# A nanobody against an HPr family phosphocarrier protein

The target is an HPr family phosphocarrier protein from Eubacteriales.

Target sequence: MVSEKITVKNPSGLHLRPAGILSNIASKCVSDVTLVKGDKRVNPKSVLVLMAAGIKCGDEITVECSGETEADDLKTIIDAIASGLGE

Starting nanobody, numbered sequentially along the chain: QVQLVESVGGLVQPGDSLRLSCAASGPTESIIAMAWFRQVPGKEREFVSHIFSSGYTRYADSVEGRFTISRDSAKRTVYLQMNTLAPEDTAAYYCAAATPFGFTFRSVSDYDSWGQGTLVTVSS

Backbone model:
Amino acid sequence: MVSEKITVKNPSGLHLRPAGILSNIASKCVSDVTLVKGDKRVNPKSVLVLMAAGIKCGDEITVECSGETEADDLKTIIDAIASGLGE
Amino acid sequence: QVQLVESVGGLVQPGDSLRLSCAASGPTESIIAMAWFRQVPGKEREFVSHIFSSGYTRYADSVEGRFTISRDSAKRTVYLQMNTLAPEDTAAYYCAAATPFGFTFRSVSDYDSWGQGTLVTVSS
């Protein structure tokens, strides 16, 4: 398992279109992917679960990836969040 | 359709610097990422660097610390500053742009527009 912290900086956070973009990208990752904010553990492969998590602009989260391609999948998810998710 | 035009490359000595540019035209407002790839004859195109519209950048391990990707304020031109060039950097360099959100943005398949390529030769 590998992990990295990132601050969400796009204005909408992980809601609406940004959530849809992130969930689509995460669904293409072979690894198990988890977003961690405090005590919350969120599966980003489900757009509904992701939006319900309440992750907002300014929040620091930890991305965890576990699996055979965990290192590459971590880079992919971190890059997606850092890109601004279309915002 | 986004169109991309790279600057002329060059022949340089080991240790030299070179700056490439790539001008985008057409519906450039829809571009979410621009990238540089390079290709040595007989090999596949390999990722060098990308920059997202947000300004976030990533580099291939082989060039990190030596190359810098940047863009102008209008986001119509992307640059690749290549410092401390070595013979292994000799390649055709390609500019690329992505309008749909792809997957990794480190693979050729993530980019839907490409420049013609420009040759950079570092003498041995």

All structures and effects on binding described here are computed predictions, not measurements.

## The CDR3 aromatics and the CDR2 loop

The first variant changes the binder's F to M at position 101 and T to Y at position 104, and predicted affinity decreases. In the starting design, F101 of CDR3 lies against target I21, I25, S83 and L85, while binder T104 only grazes target T76. The variant cannot be placed reliably, so its contacts are unknown. Either removing a ring from a largely hydrophobic patch or adding one at 104 could be responsible. The starting design remains the running best.

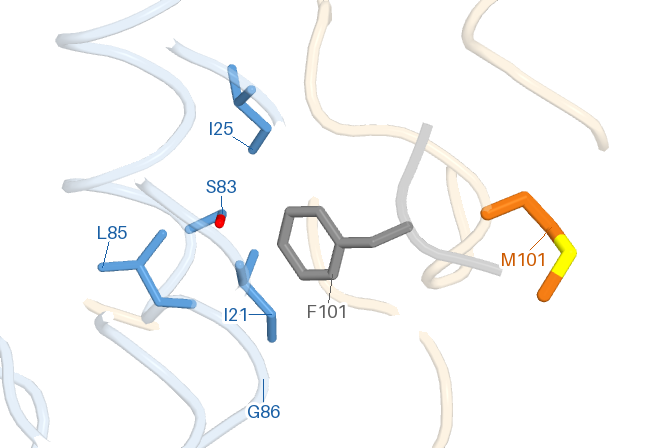
F to M at position 101 beside target I21, I25, S83 and L85, with the old side chain gray, the new one orange and target residues blue. Dashes in these pictures mark polar contacts in a single prediction; the description keeps to bonds found in a majority of the models.

With F to I at position 103 alone, the nanobody is less likely to bind, by the model. The original ring rests on target I25, K28, C29 and T76, and no dependable complex emerges with isoleucine. Since isoleucine is also hydrophobic, the result suggests that this site depends on the reach or flat shape of the ring. F103 stays.

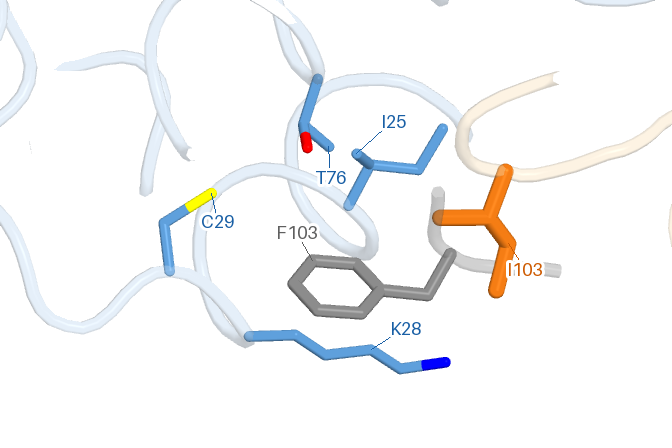
F to I at position 103, with target I25, K28, C29 and T76.

Combining S to Q at position 54, Y to R at position 56 and T to Y at position 104 gives a large predicted loss. In CDR2 of the running best, S54 hydrogen-bonds to the backbone of target A82, and binder Y56 lies against target D79 and A82 while hydrogen-bonding to D79. The new side chains have no reliable placement. Longer, more flexible residues may fail to reproduce those bonds, but the three effects cannot be separated, and all three replacements are dropped.

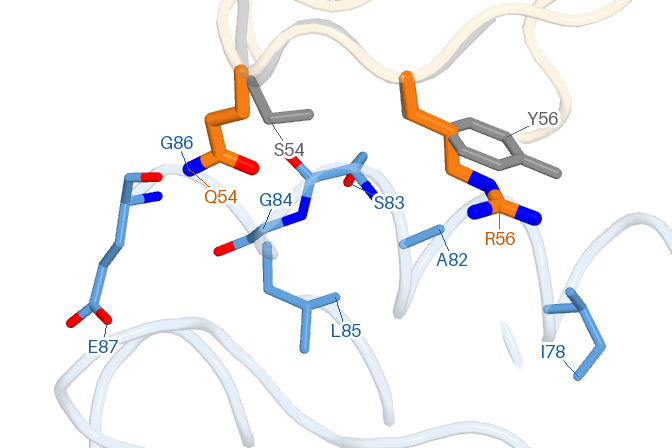
Y to R at position 56 and S to Q at position 54, overlaid on the earlier pose near target I78, A82, S83 and E87.

The modelled interface deteriorates with G to L at position 102. The glycine, between the binder's F101 and F103, makes only marginal contact with target I25, and where leucine would sit is uncertain. Contacts do not explain the result, though the loop may need a backbone shape that glycine adopts more easily. G102 is retained.

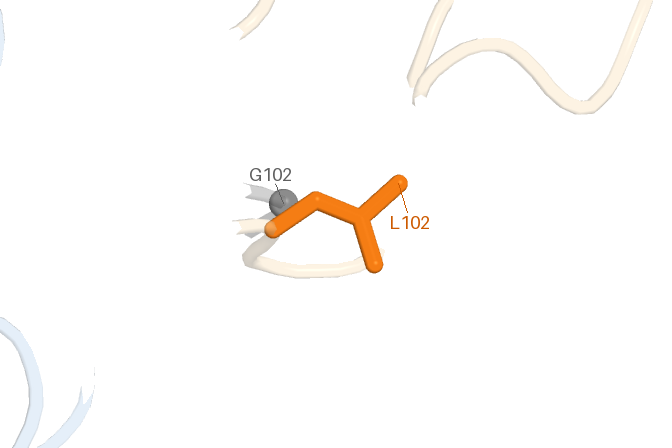
G to L at position 102, overlaid on the earlier pose, with no target residue close enough to draw.

The next variant pairs S to R at position 54 with R to T at position 58, and predicted affinity decreases sharply. Binder R58 runs alongside target K75 and D79 and forms a salt bridge with D79, which a short, neutral threonine cannot supply. Arginine at 54 might also disturb the bond to the backbone of target A82. With no trustworthy structure for the variant, both explanations are inferences, and the running best is unchanged.

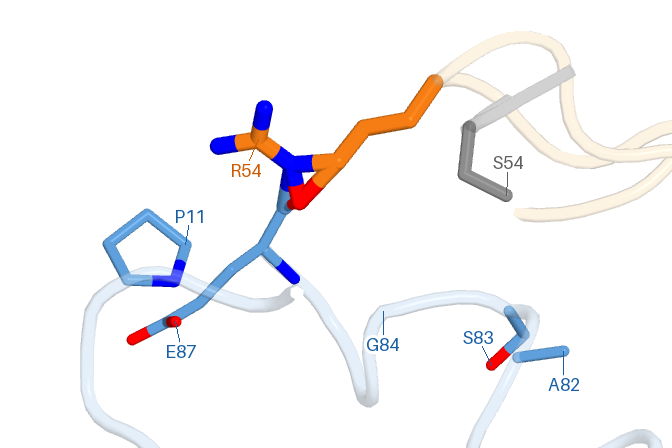
S to R at position 54, with target P11, A82, S83, G84 and E87.

R to F at position 58, together with F to Y at position 101, makes the design much less likely to bind, by the model. Phenylalanine removes the charge that pairs with target D79, while tyrosine keeps the ring that faces target I21, I25 and L85 and adds a hydroxyl. The new contacts are unresolved. Loss of the salt bridge is a plausible cause, although it is not isolated here. The pair is discarded.

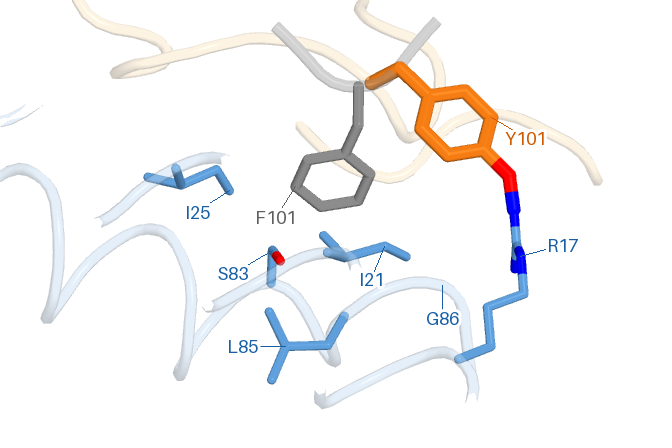
F to Y at position 101, with target R17, I21, I25, S83 and L85.

## Target D79 and the neighbouring surface

On its own, H to K at position 50 brings a predicted loss. Binder H50 just reaches target D79, so lysine might seem a natural partner for that carboxylate, yet the variant settles into no clear binding mode. The binder's R58 and R106 already pair with D79, and further positive charge may be unhelpful, or the compact histidine ring may simply fit better. H50 is kept.

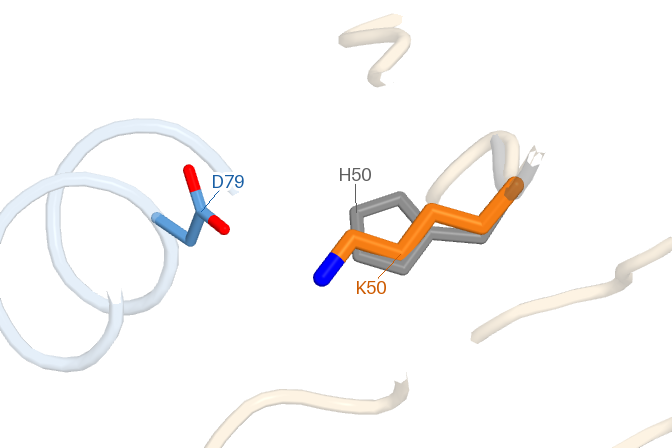
H to K at position 50, overlaid on the earlier pose beside target D79.

A variant with H to L at position 50 and F to Y at both positions 101 and 103 shows decreased predicted affinity. Leucine removes a polar group near target D79, and the tyrosines add hydroxyls to rings that both touch target I25. Burying a hydroxyl is generally costly unless it finds a partner. The modelled complex is too uncertain to show whether either does, or which replacement matters, and the running best stands.

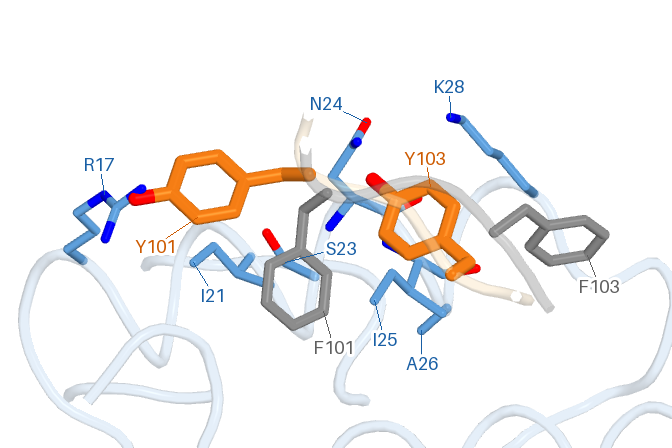
F to Y at positions 101 and 103, overlaid on the earlier pose near target I21, N24, I25 and K28.

When the only replacement is F to Q at position 52, the modelled interface deteriorates. Binder F52 sits against target D79 and S83, whereas the glutamine cannot be located with confidence. Although these target residues are polar, a flexible amide appears to be a poor substitute for the broad surface of the ring. F52 remains.

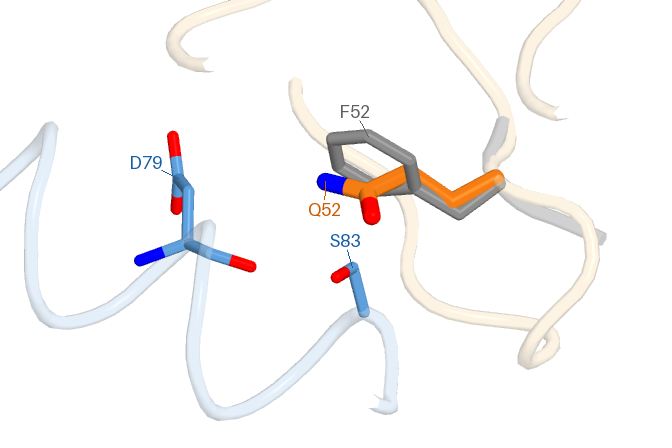
F to Q at position 52, overlaid on the earlier pose with target D79 and S83.

Y to W at position 56 and F to Y at position 101 together leave the nanobody less likely to bind, by the model. Tryptophan is aromatic too, but it is bulkier and lacks the hydroxyl that Y56 can offer to target D79. That may account for the result, but no reliable structure is available and the contribution of position 101 is unknown. The variant is set aside.

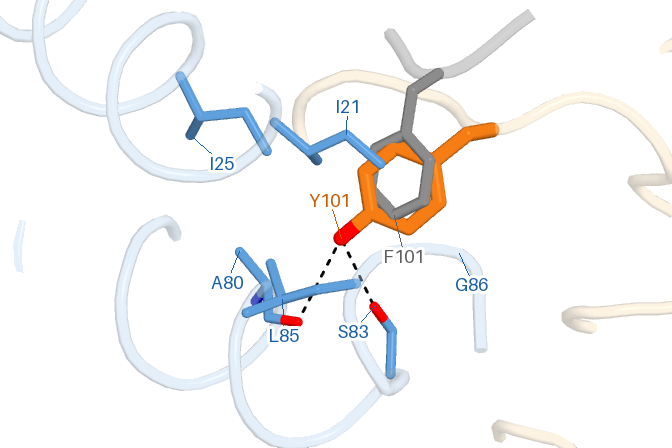
F to Y at position 101, with target I21, I25, A80, S83 and L85.

Changing H to R at position 50 and R to N at position 58 produces a predicted loss. This in effect moves an arginine from a position that forms a salt bridge with target D79 to one that only skims it. The resulting geometry is unclear, but the outcome suggests that keeping a positive charge somewhere nearby is not enough. Both original residues stay.

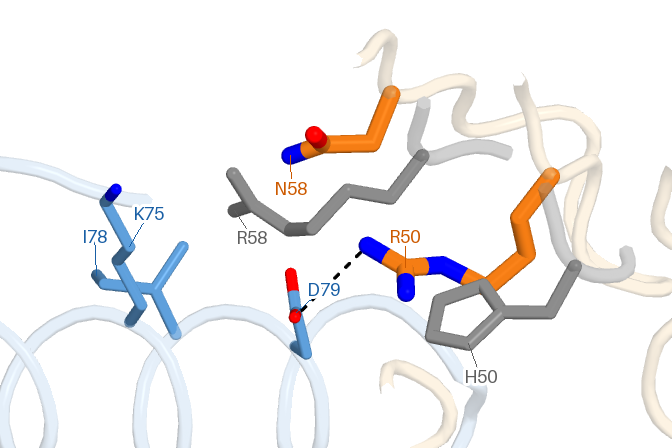
R to N at position 58 and H to R at position 50, with target K75, I78 and D79.

With R to K at position 58, F to L at position 101 and G to L at position 102, predicted affinity decreases greatly. Lysine keeps the charge facing target D79 but lacks arginine's flat hydrogen-bonding group, and leucine offers target I21, I25 and L85 less surface than a ring. No convincing complex is obtained. Leucine at 102 is already unfavourable alone, and the other replacements may add to its cost. None is adopted.

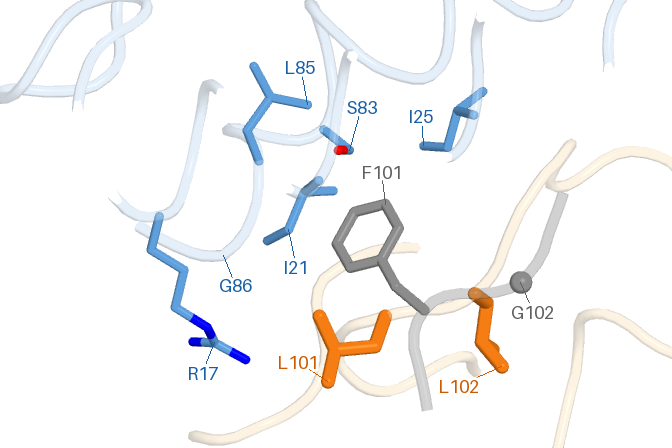
F to L at position 101 and G to L at position 102, with target I21, I25, S83 and L85.

## The helix end and loop around target S83

F to Y at position 101, this time with T to S at position 104, gives a predicted gain. Binder Y101 keeps the ring's contacts with target I21, I25, S83 and L85 and extends to G86. It also hydrogen-bonds to target S83 and to the backbone of L85 and G86, so its hydroxyl appears to find partners at the edge of the hydrophobic patch. Binder S104 lightly touches target T76, as threonine does, and also D79. The new bonds are an attractive explanation, but neither replacement is tested alone, and Y101 also occurs in three earlier predicted losses. Both enter the running best.

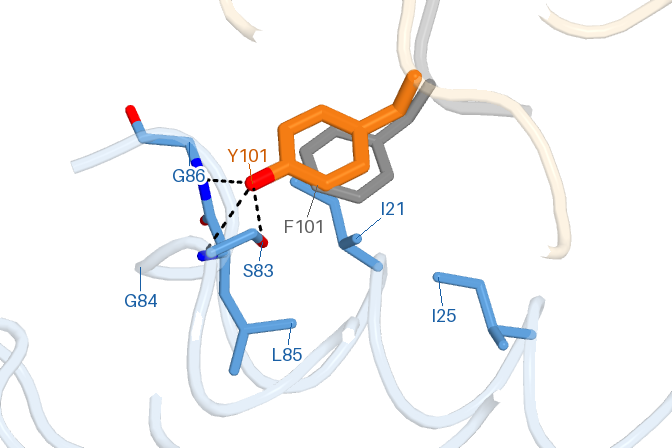
F to Y at position 101, with target I21, I25, S83, L85 and G86.

On that background, S to N at position 54 increases predicted affinity. Asparagine preserves serine's hydrogen bond to the backbone of target A82, adds one to the backbone of S83 and rests against S83. Carbonyls at the end of a helix often lack partners, and a short amide seems well sized to reach them. Binder F52 loses its contact with target D79, but the net effect is favourable and N54 is carried forward.

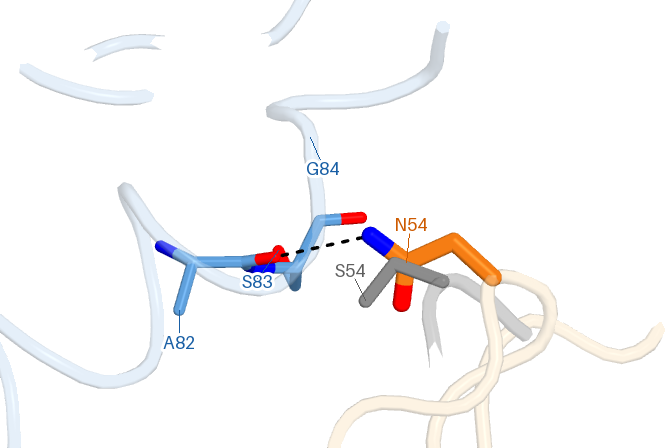
S to N at position 54, with target A82, S83 and G84.

## The centre and periphery of the binding loops

Replacing F with L at position 52 and R with N at position 58 makes the modelled interface deteriorate severely. In the running best, F52 leans on target S83, and binder R58 keeps its salt bridge to target D79 despite lying near the like charge of target K75. The variant's contacts cannot be assigned. Any relief of that repulsion seems to be outweighed by losing the bridge, the ring or both, and neither replacement is kept.

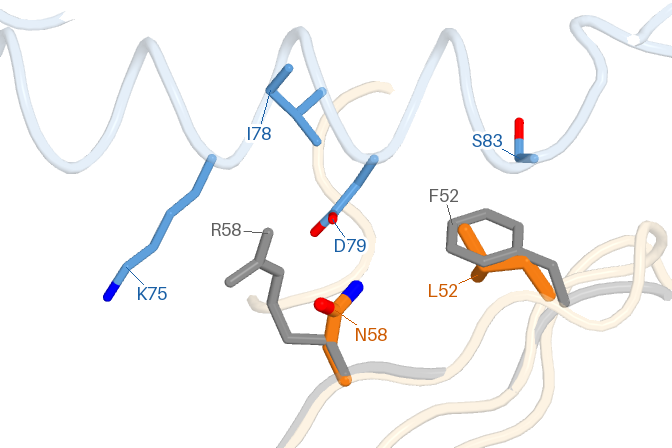
R to N at position 58 and F to L at position 52, overlaid on the earlier pose with target K75, I78, D79 and S83.

In CDR3, G to D at position 102, F to Y at position 103 and S to L at position 104 cause a large predicted loss. In the running best, this stretch covers target I25, K28, C29 and T76, with binder S104 now settled against T76. The variant has no well-defined bound position. Restricting the glycine backbone, burying a hydroxyl or crowding position 104 could each contribute, and the stretch is left as it is.

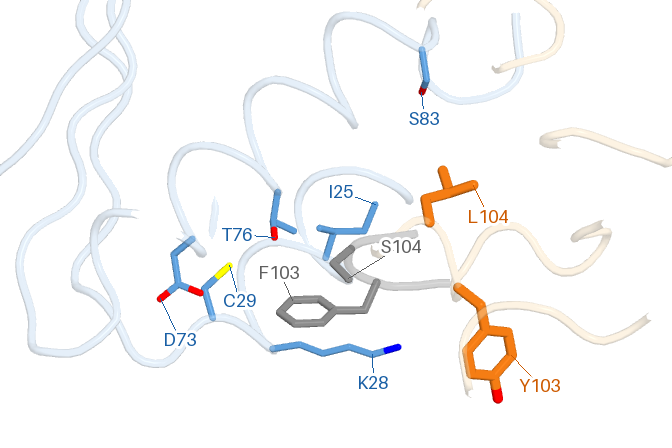
F to Y at position 103 and S to L at position 104, overlaid on the earlier pose near target I25, K28, C29 and T76.

With I to L at position 32, P to D at position 100 and F to L at position 105, the design is much more likely to bind, by the model. None of these positions, the first in CDR1 and the others in CDR3, touches the target consistently before or after. Elsewhere, binder H50 gains a hydrogen bond to target D79, binder F52 regains its contact with D79, and binder Y101 meets target A80. Y101 stops resting against target G86 but keeps the backbone bond, and binder F103 loses contact with target I25. The effect is presumably indirect, perhaps through loop shape, and cannot be assigned to one replacement. All three join the running best.

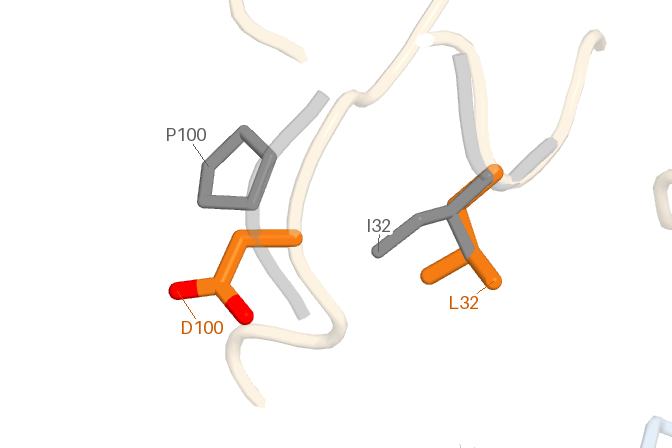
I to L at position 32 and P to D at position 100, with no target residue close enough to draw.

A variant carrying F to M at position 52, Y to R at position 56 and Y to N at position 101 shows a steep decrease in predicted affinity. It removes the binder's rings from target D79, A82 and S83 and from the patch formed by target I21, I25, A80 and L85. No credible complex shows what takes their place. Losing so much aromatic surface, along with the tyrosine hydroxyls, is a likely cause. The running best is retained.

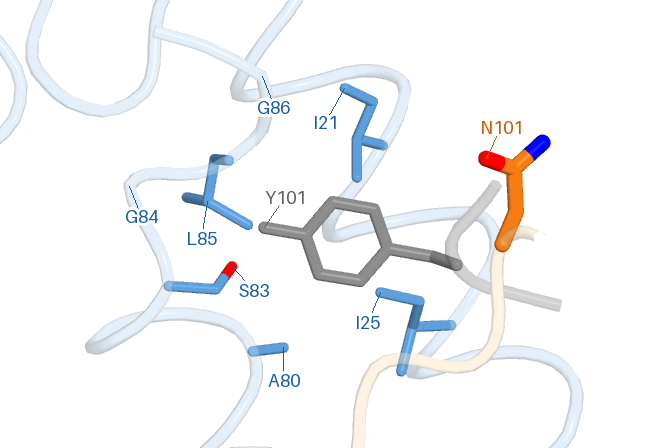
Y to N at position 101, with target I21, I25, A80, S83, L85 and G86.

## The whole interface

The best design overall carries L32, N54, D100, Y101, S104 and L105. Its complex is modelled with confidence, and it shows a large predicted gain over the starting nanobody.

Final sequence: QVQLVESVGGLVQPGDSLRLSCAASGPTESILAMAWFRQVPGKEREFVSHIFSNGYTRYADSVEGRFTISRDSAKRTVYLQMNTLAPEDTAAYYCAAATDYGFSLRSVSDYDSWGQGTLVTVSS

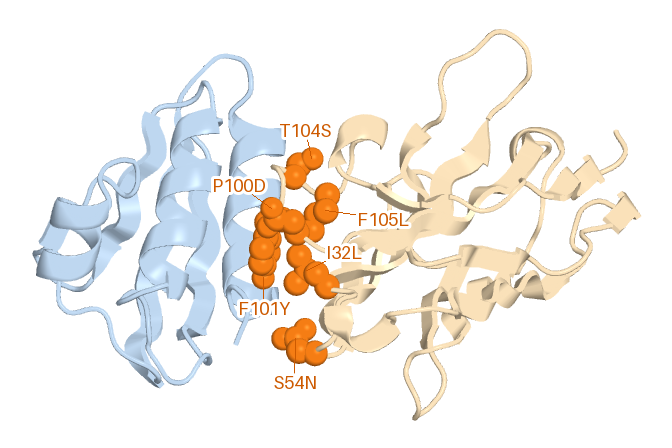
The whole final complex, with the target pale blue, the binder pale orange and the side chains that differ from the start as orange spheres.

The predictions favor a binder that surrounds target D79, with salt bridges from R58 and R106, hydrogen bonds from H50 and Y56, and the ring of F52 alongside. At binder position 54 they favor asparagine, whose short amide can reach the backbone of target A82 and S83.

In CDR3, the favored design has a tyrosine at 101 that covers target I21, I25, A80 and L85 while bonding to S83 and the following loop. It keeps glycine at 102, whose backbone bonds to target K28, phenylalanine at 103 against target K28, C29 and T76, and a small polar residue at 104 beside T76. The binder's L32, D100 and L105 are favored as a set, despite having no steady contact with the target.

The single replacements to avoid, by the model, are lysine at 50, glutamine at 52, leucine at 102 and isoleucine at 103. Every variant that replaces R58 or Y56, removes the ring at 101 or puts a bulky residue at 104 also gives a predicted loss, although that evidence comes only from combined replacements.